The target was a carrier domain-containing protein from Paenibacillaceae, possibly just one domain of it: MTTHEKIGEIIGTVLEIDADRMSQVAGDDALNDLGMDSLNCVDIVLSIEEEFDVIFNDEELLLENLNTINKLAETVEQKLGLHSVT

The starting binder was a nanobody, numbered sequentially along its chain rather than by an antibody scheme: QVQLVESGGGVVQPGRSLRLSCAASGSYFYIIIAGWYRQAPGKQRELVASIDILEGTINYADSVKGRFTISRDNSKNTMYLQMNSLKPEDTAVYYCYAEVVFRDSSGRAVAEDYWGQGTQVTVSS

In silico complex, binder last:
């Protein structure tokens, strides 16, 4: 699965959105419109850190930087070194 | 578990300044709200200043606006309260506060409140 697909699966699990509905969420769709709040946002971040073996820093934890699948995937790929390789 | 440790309290004359520090330590956790409260003898504990980490917003009690400044040093996991133009009514025990998210032993993300031991600030002539 791609980084984006794994992150989408995590978001659907935390926000309790089924897989069919999550497949229709675009990478730049605002997650706060799907029910993301402060607590479940951190739950999403914790789940991503566990899946990818990465640690988010404080600058990366501003909600404006966590509010789309694309932003989350970009952060993860930078921490894994994937973005700089491609 | 998270531990909060305050420092920087003391006795000062009116109009002087103090800077309080609060260092957070512990295993894997994220602070989502950080702040300072104070309690004068015989009074209830009151909010002085807080930071919402995720929203990036800061709130101050009206009685300290323009005199106190809350800030953080992300690299040291440390929060500060710069207290300028101190008045006798600022005399209190000051407590560091954090609302923290971590995973509990069952693997669930939980939010819990943590408090420091308190540091005395006394403003007297």
């Amino acid at each position: 699965m791609t980084t984006h697909e794994k992150i989408g699966e995590i978001i659907g699990t935390v926000l309790e959105i089924d897989a069919d509905r999550m497949s229709q969420v675009a990478g730049d769709d605002a997650l706060n419109d799907l029910g993301m709040d402060s607590l479940n946002c951190v739950d999403i971040v914790l789940s991503i850190e566990e899946e990818f073996d990465v640690i988010f820093n404080d600058e990366e934890l501003l909600l404006e930087n966590l509010n789309t699948i694309n932003k989350l995937a970009e952060t993860v790929e930078q921490k894994l070194g994937l973005h700089s390789v491609t | 578990q998270v531990q909060l440790v305050e420092s920087g309290g003391g006795v000062v004359q009116p109009g002087r300044s103090l800077r309080l520090s609060c260092a957070a330590s512990g295993s894997y956790f994220y602070i989502i709200i950080a702040g300072w409260y104070r309690q004068a003898p015989g009074k209830q504990r009151e909010l002085v200043a807080s930071i919402d980490i995720l929203e990036g917003t800061i709130n101050y009690a009206d009685s300290v606006k323009g005199r106190f400044t809350i800030s953080r040093d992300n690299s040291k996991n440390t929060m500060y309260l710069q207290m300028n133009s101190l008045k006798p009514e600022d005399t209190a025990v000051y407590y560091c506060y954090a609302e923290v998210v971590f995973r509990d032993s069952s693997g669930r993300a939980v939010a819990e409140d943590y408090w420091g031991q308190g540091t005395q600030v006394t403003v007297s002539s």

The site was a mostly helical surface between target S38 and L63, where the hydrophobic L39, V42, L46, L61 and L63 lay among the acidic D43, E49, E50 and D58. The nanobody met it with all three CDR loops, and framework residues R72 and N74 reached target D58. All structures and effects on binding here came from prediction, not measurement. Each variant was compared with the parent sequence, meaning the best design up to that point.

With L54→Q in CDR2, the complex was predicted to form about as readily as before. The leucine had rested against target S38, L61 and L63. Glutamine gave up L61 but hydrogen-bonded to the S38 backbone and kept the backbone hydrogen bond with L63, while binder I53 settled against target D58 and L61. The trade seemed even, and the parent sequence stayed.

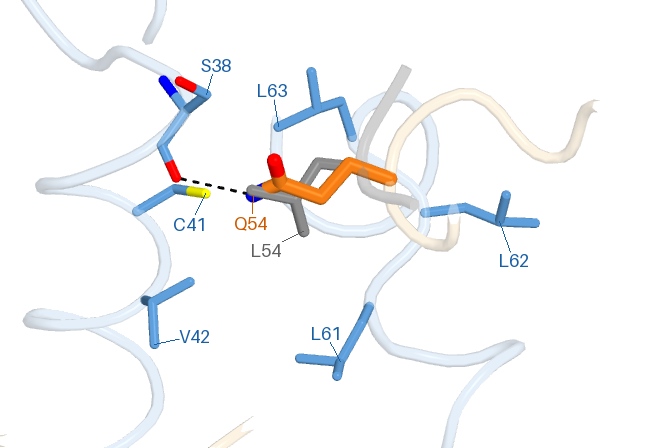
L54→Q, with the old side chain gray, the new one orange and target residues, including S38, L61 and L63, blue. Only one of the repeated predictions is pictured each time, with dashes for its possible hydrogen bonds; only those that persist from model to model count as bonds in the text.

The next variant combined Y28→E in CDR1, G56→A in CDR2, and V101→I and R103→W in CDR3, and was a far looser predicted binder, with no reliable placement on the target. Binder Y28 had hydrogen-bonded to target E49, and R103 had formed salt bridges with D43 and E50. Adding an acid and removing a cation plausibly suited this acidic surface poorly, though no change was isolated.

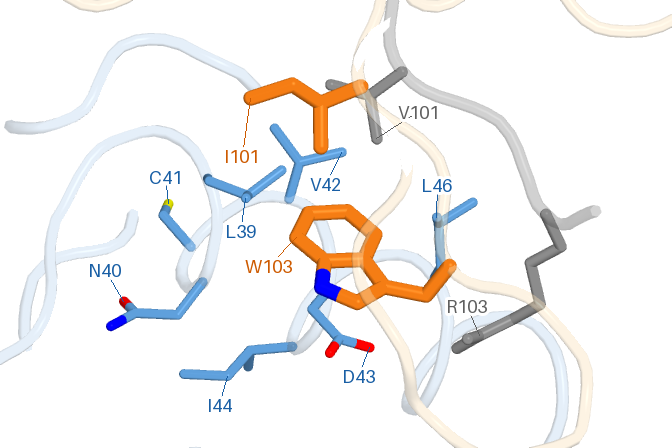
R103→W and V101→I laid onto the parent's pose, near target L39, V42, D43 and L46.

I53→L in CDR2 left predicted affinity about as it was and was not kept. Isoleucine had only grazed target L62, and leucine brushed L61 and L62, so either shape apparently fitted this peripheral position.

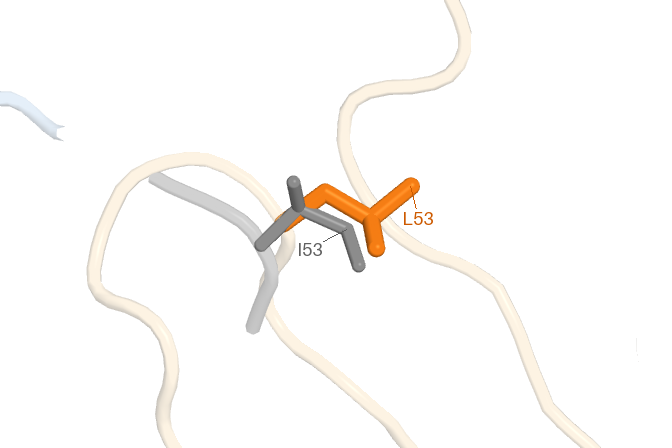
I53→L, with no target residue close enough to be drawn.

When Y28→F and Y30→W in CDR1 joined L54→E and E55→K in CDR2, the complex was expected to form far less readily, and no dependable pose emerged. Both tyrosines had hydrogen-bonded to target E49, while binder L54 and E55 had leaned on target L63. Disturbing both loops at once left the cause unresolved.

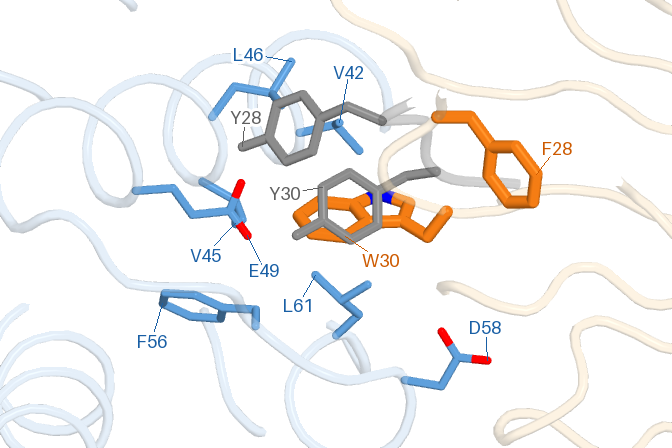
Y30→W and Y28→F laid onto the parent's pose, near target V42, L46, E49 and L61.

Pairing L54→V with R103→N gave a far weaker binder in the prediction, again without a settled pose. Valine had less reach than the leucine that had spanned target S38, L61 and L63. Asparagine lacked the length and charge with which arginine had engaged D43 and E50. Either loss could have been responsible.

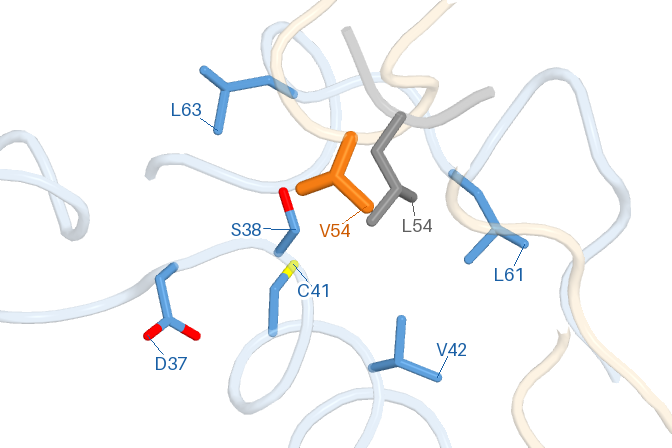
L54→V beside target S38, V42, L61 and L63.

Y30→G alone sharply weakened predicted affinity, and the binder could no longer be placed with confidence. The tyrosine had covered target V42, L46 and L61 while hydrogen-bonding to E49. Glycine offered neither interaction and probably loosened the loop too, suggesting that this side chain was an anchor.

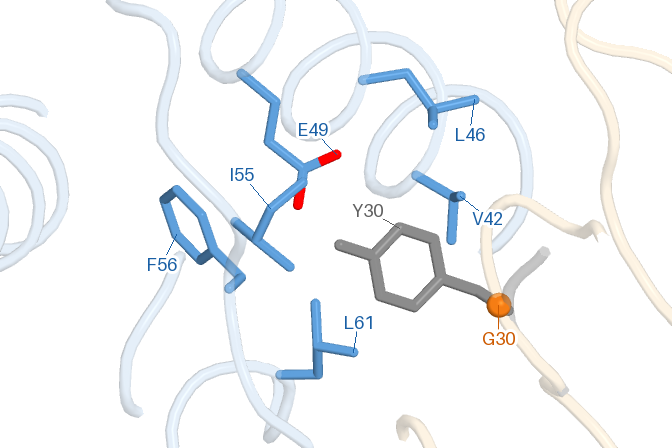
Y30→G laid onto the parent's pose, facing target V42, L46, E49 and L61.

With A111→K in CDR3, the modelled complex formed more readily. Alanine had scarcely reached target L39, whereas the longer lysine hydrogen-bonded to S38. Its positive charge may also have suited the acidic target, although it made no salt bridge. This variant became the parent sequence.

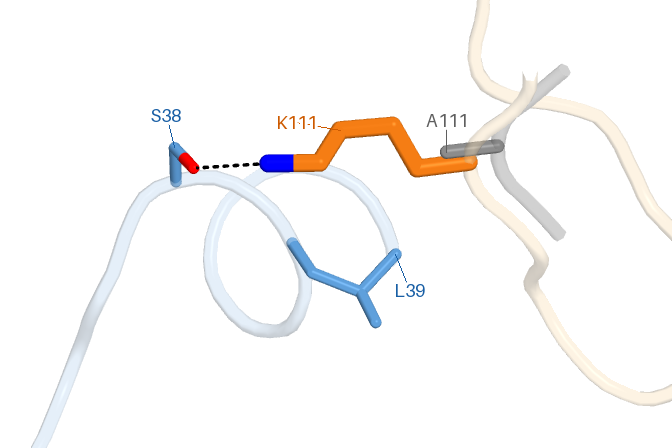
A111→K beside target S38 and L39.

L54→R produced a far looser predicted binder with no trustworthy pose. In the new parent, the leucine had nestled among target S38, V42, L61 and L63. A long, charged side chain probably fitted badly in that largely nonpolar spot, whatever the target's overall charge.

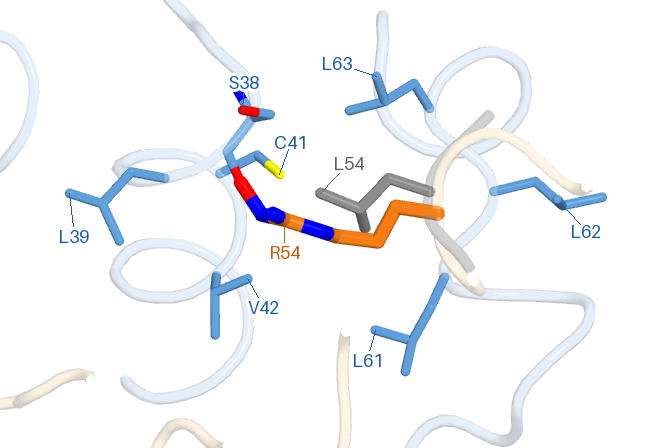
L54→R among target S38, V42, L61 and L63.

L54→Q, now alongside binder K111, again left computed affinity essentially unchanged. Glutamine exchanged contact with target V42 and L61 for a hydrogen bond to the S38 backbone, and binder I53 moved against target D58. A neutral polar group seemed acceptable where arginine had not been, but the parent sequence stood.

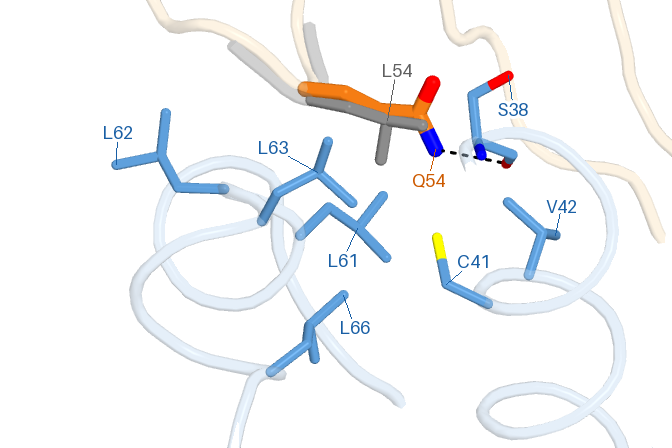
L54→Q near target S38, V42, L61 and L63.

When Y30→H, I53→L, L54→Q and the CDR3 change F102→Y were made together, the complex was predicted to form more readily. Histidine kept the hydrogen bond to target E49 and the contacts with V42, L46 and L61. It lost V45 and lay against F56 instead of bonding to its backbone. Binder L53 rested on target D58, Q54 hydrogen-bonded to both the side chain and backbone of S38, and Y102, like the phenylalanine, only skimmed L46.

Binder Y28 also lost a contact with target I55. The changes at 53 and 54 had each been neutral alone, which hinted at the other changes or at the combination without settling the credit. All four were carried forward.

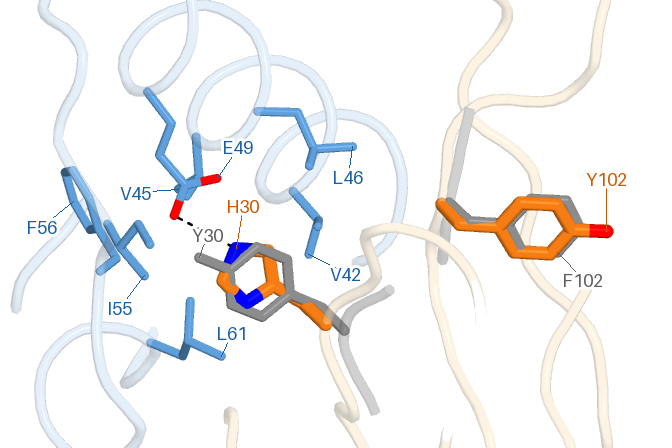
Y30→H and F102→Y, with target V42, L46, E49, F56 and L61.

The variant carrying Q54→E and V101→M was a far looser binder by prediction and found no convincing pose. Glutamate could not donate a hydrogen bond to the target S38 backbone as glutamine could, and it brought charge near L63. Methionine might also have crowded target L39 and V42, where valine had fitted.

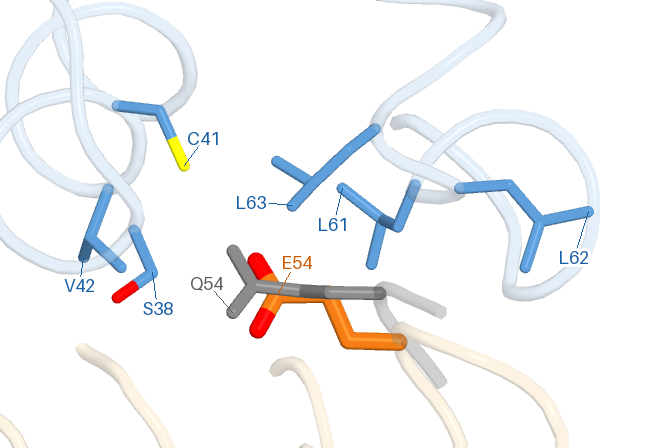
Q54→E near target S38, L61 and L63.

A34→V in CDR1 made no clear difference to predicted affinity and was not adopted. Neither residue touched the target consistently, so the added bulk had no evident role at the interface.

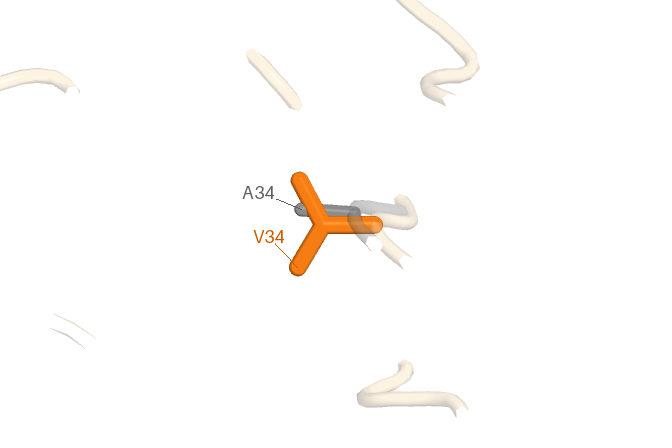
A34→V, with no target residue near enough to be shown.

With G56→L in CDR2 and A109→G in CDR3, the complex was expected to form far less readily, and its geometry became uncertain. Binder G56 had just grazed target L62, and A109 had sat against D43. Leucine may have strained a turn that needed glycine, or the new glycine may have cost contact and stiffness in CDR3.

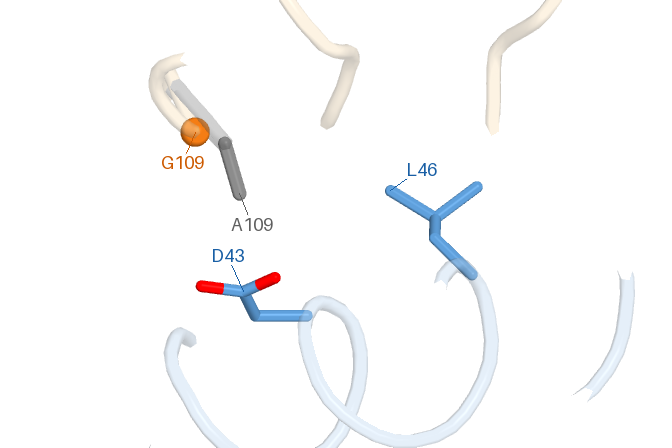
A109→G laid onto the parent's pose, beside target D43 and L46.

L53→K with Q54→I made a far looser predicted binder. Lysine added a salt bridge to target D58. Isoleucine lay against S38, C41, L61 and L63 and kept the backbone bond to L63, but lost the hydrogen bonds to S38. The contacts did not explain so large a drop, since leucine at 54 had also managed without those bonds. Branching close to the backbone, shared with the earlier valine, was one possible cause.

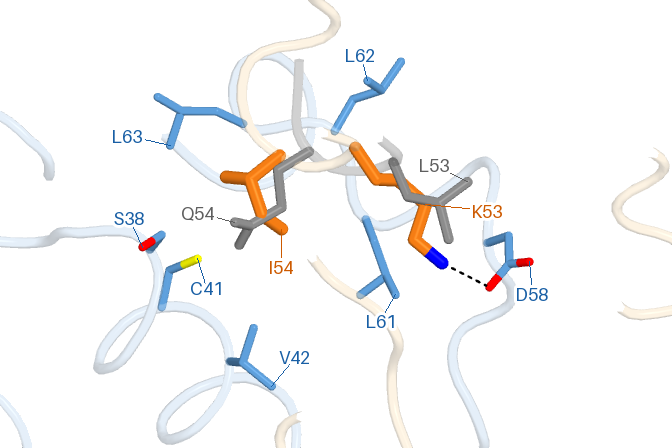
Q54→I and L53→K, with target S38, C41, D58, L61 and L63.

Y102→L and R108→K, both in CDR3, improved predicted affinity. Binder position 102 only brushed target L46 before and after, and 108 had no lasting contact either way. The contacts offered no explanation, though an effect on loop shape was possible. Both changes entered the parent sequence.

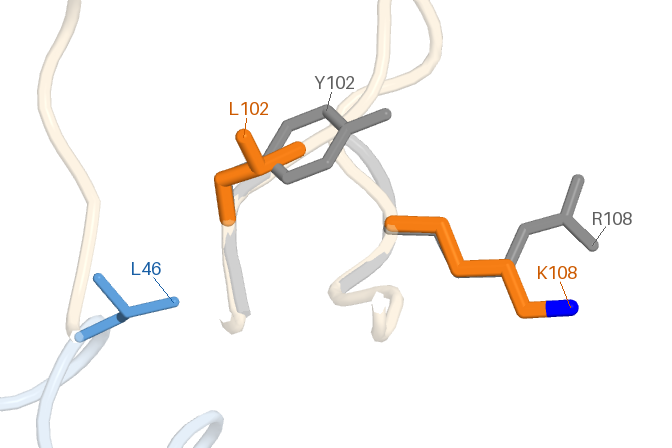
Y102→L and R108→K, with target L46.

If H30→N and K111→R were introduced together, the modelled complex formed far less readily and lacked a credible pose. Asparagine could still hydrogen-bond, but had no ring to cover target V42, L46, F56 and L61. Arginine kept the charge but put a broader tip where lysine had met S38 and L39. The lost ring echoed the glycine result at 30, although arginine was never tested alone.

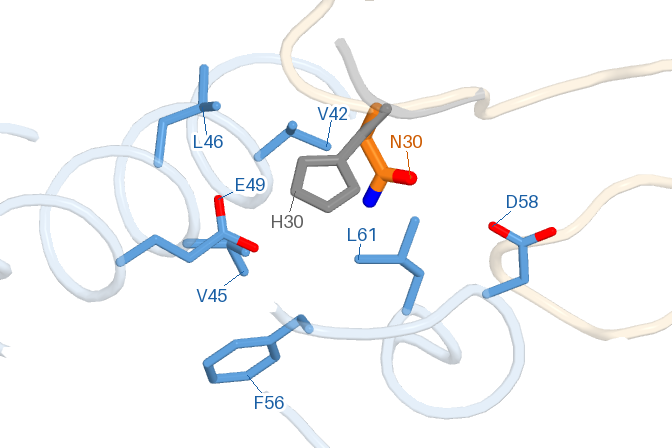
H30→N laid onto the parent's pose, near target V42, L46, E49, F56 and L61.

Y28→F by itself gave a looser predicted binder. Tyrosine had lain against target L46 and E49 and hydrogen-bonded to the latter, whereas phenylalanine held no stable contact at all. The hydroxyl therefore appeared to keep the whole ring in place.

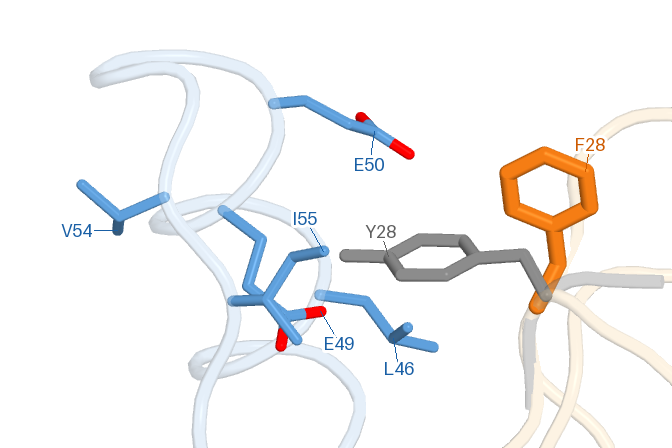
Y28→F near target L46, E49 and E50.

Y28→F and I32→V in CDR1, with R103→K and A109→S in CDR3, greatly weakened predicted affinity. Binder F28 only skimmed target L46, and position 32 remained marginal beside V42. K103 kept the salt bridge to D43 but lost E50 and S47, suggesting that lysine could not match arginine's several hydrogen-bond donors.

Binder S109 gained a hydrogen bond to target D43, but H30 lost contact with V42, and Q54 and K111 each lost a hydrogen bond to S38. The drop exceeded that of Y28→F alone, so the other changes probably added to it.

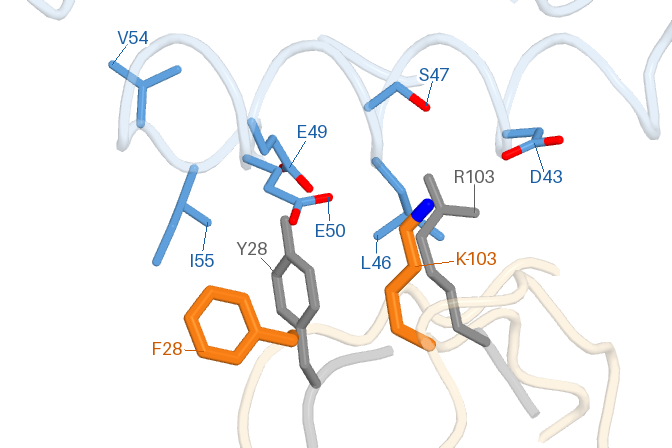
R103→K and Y28→F, with target D43, L46, S47, E49 and E50.

With L53→F, G56→D, V101→Y and R103→H, the complex was predicted to form far less readily, and no firm pose was found. Binder 53 and 56 had been marginal contacts near target L62. Tyrosine was much bulkier than the valine against L39 and V42, and the shorter, mostly neutral histidine was unlikely to bridge D43 and E50. The individual effects could not be separated.

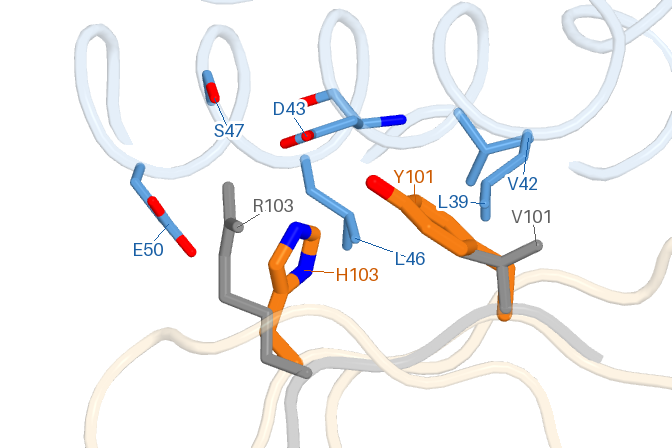
R103→H and V101→Y laid onto the parent's pose, near target L39, V42, D43 and E50.

The best design overall carried Y30→H, I53→L, L54→Q, F102→L, R108→K and A111→K. It was predicted to bind far better than the starting nanobody, with a confidently modelled interface: QVQLVESGGGVVQPGRSLRLSCAASGSYFHIIIAGWYRQAPGKQRELVASIDLQEGTINYADSVKGRFTISRDNSKNTMYLQMNSLKPEDTAVYYCYAEVVLRDSSGKAVKEDYWGQGTQVTVSS

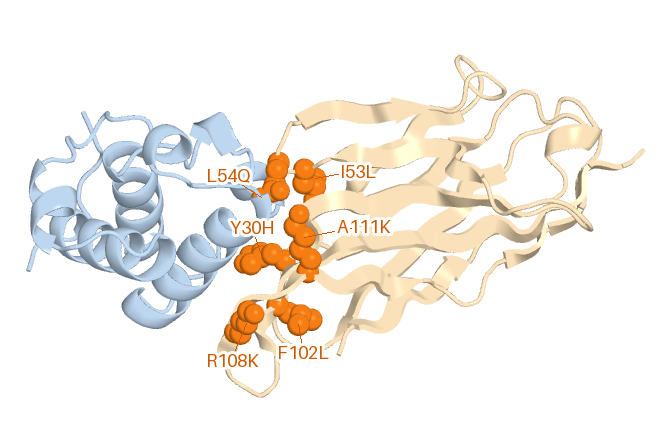
The whole final complex, with the target pale blue, the binder pale orange and side chains that differ from the start as orange spheres.

The predictions favored a binder that covered the hydrophobic patch around target V42, L46 and L61 while hydrogen-bonding to its polar rim. In CDR1 that meant tyrosine at 28 and a hydrogen-bonding ring at 30, histidine or tyrosine, both engaging target E49. In CDR2 it meant glutamine or leucine at 54, between target S38 and L63, with its backbone bonded to L63. In CDR3 it meant lysine at 111 for target S38 and arginine at 103 for D43, S47 and E50. Binder V101 against target L39 and V42, A109 against D43, and framework R72 and N74 against D58 and E59 completed the interface.

The clearest changes to avoid were removing the side chain at binder 30, removing the hydroxyl at 28 and placing arginine at 54. Every variant that replaced G56, V101 or R103, or put glutamate, valine or isoleucine at 54, also had far weaker predicted binding, though always in combination with other changes. Conservative changes were tolerated at binder 34, 53, 102 and 108, which contacted the target lightly or not at all.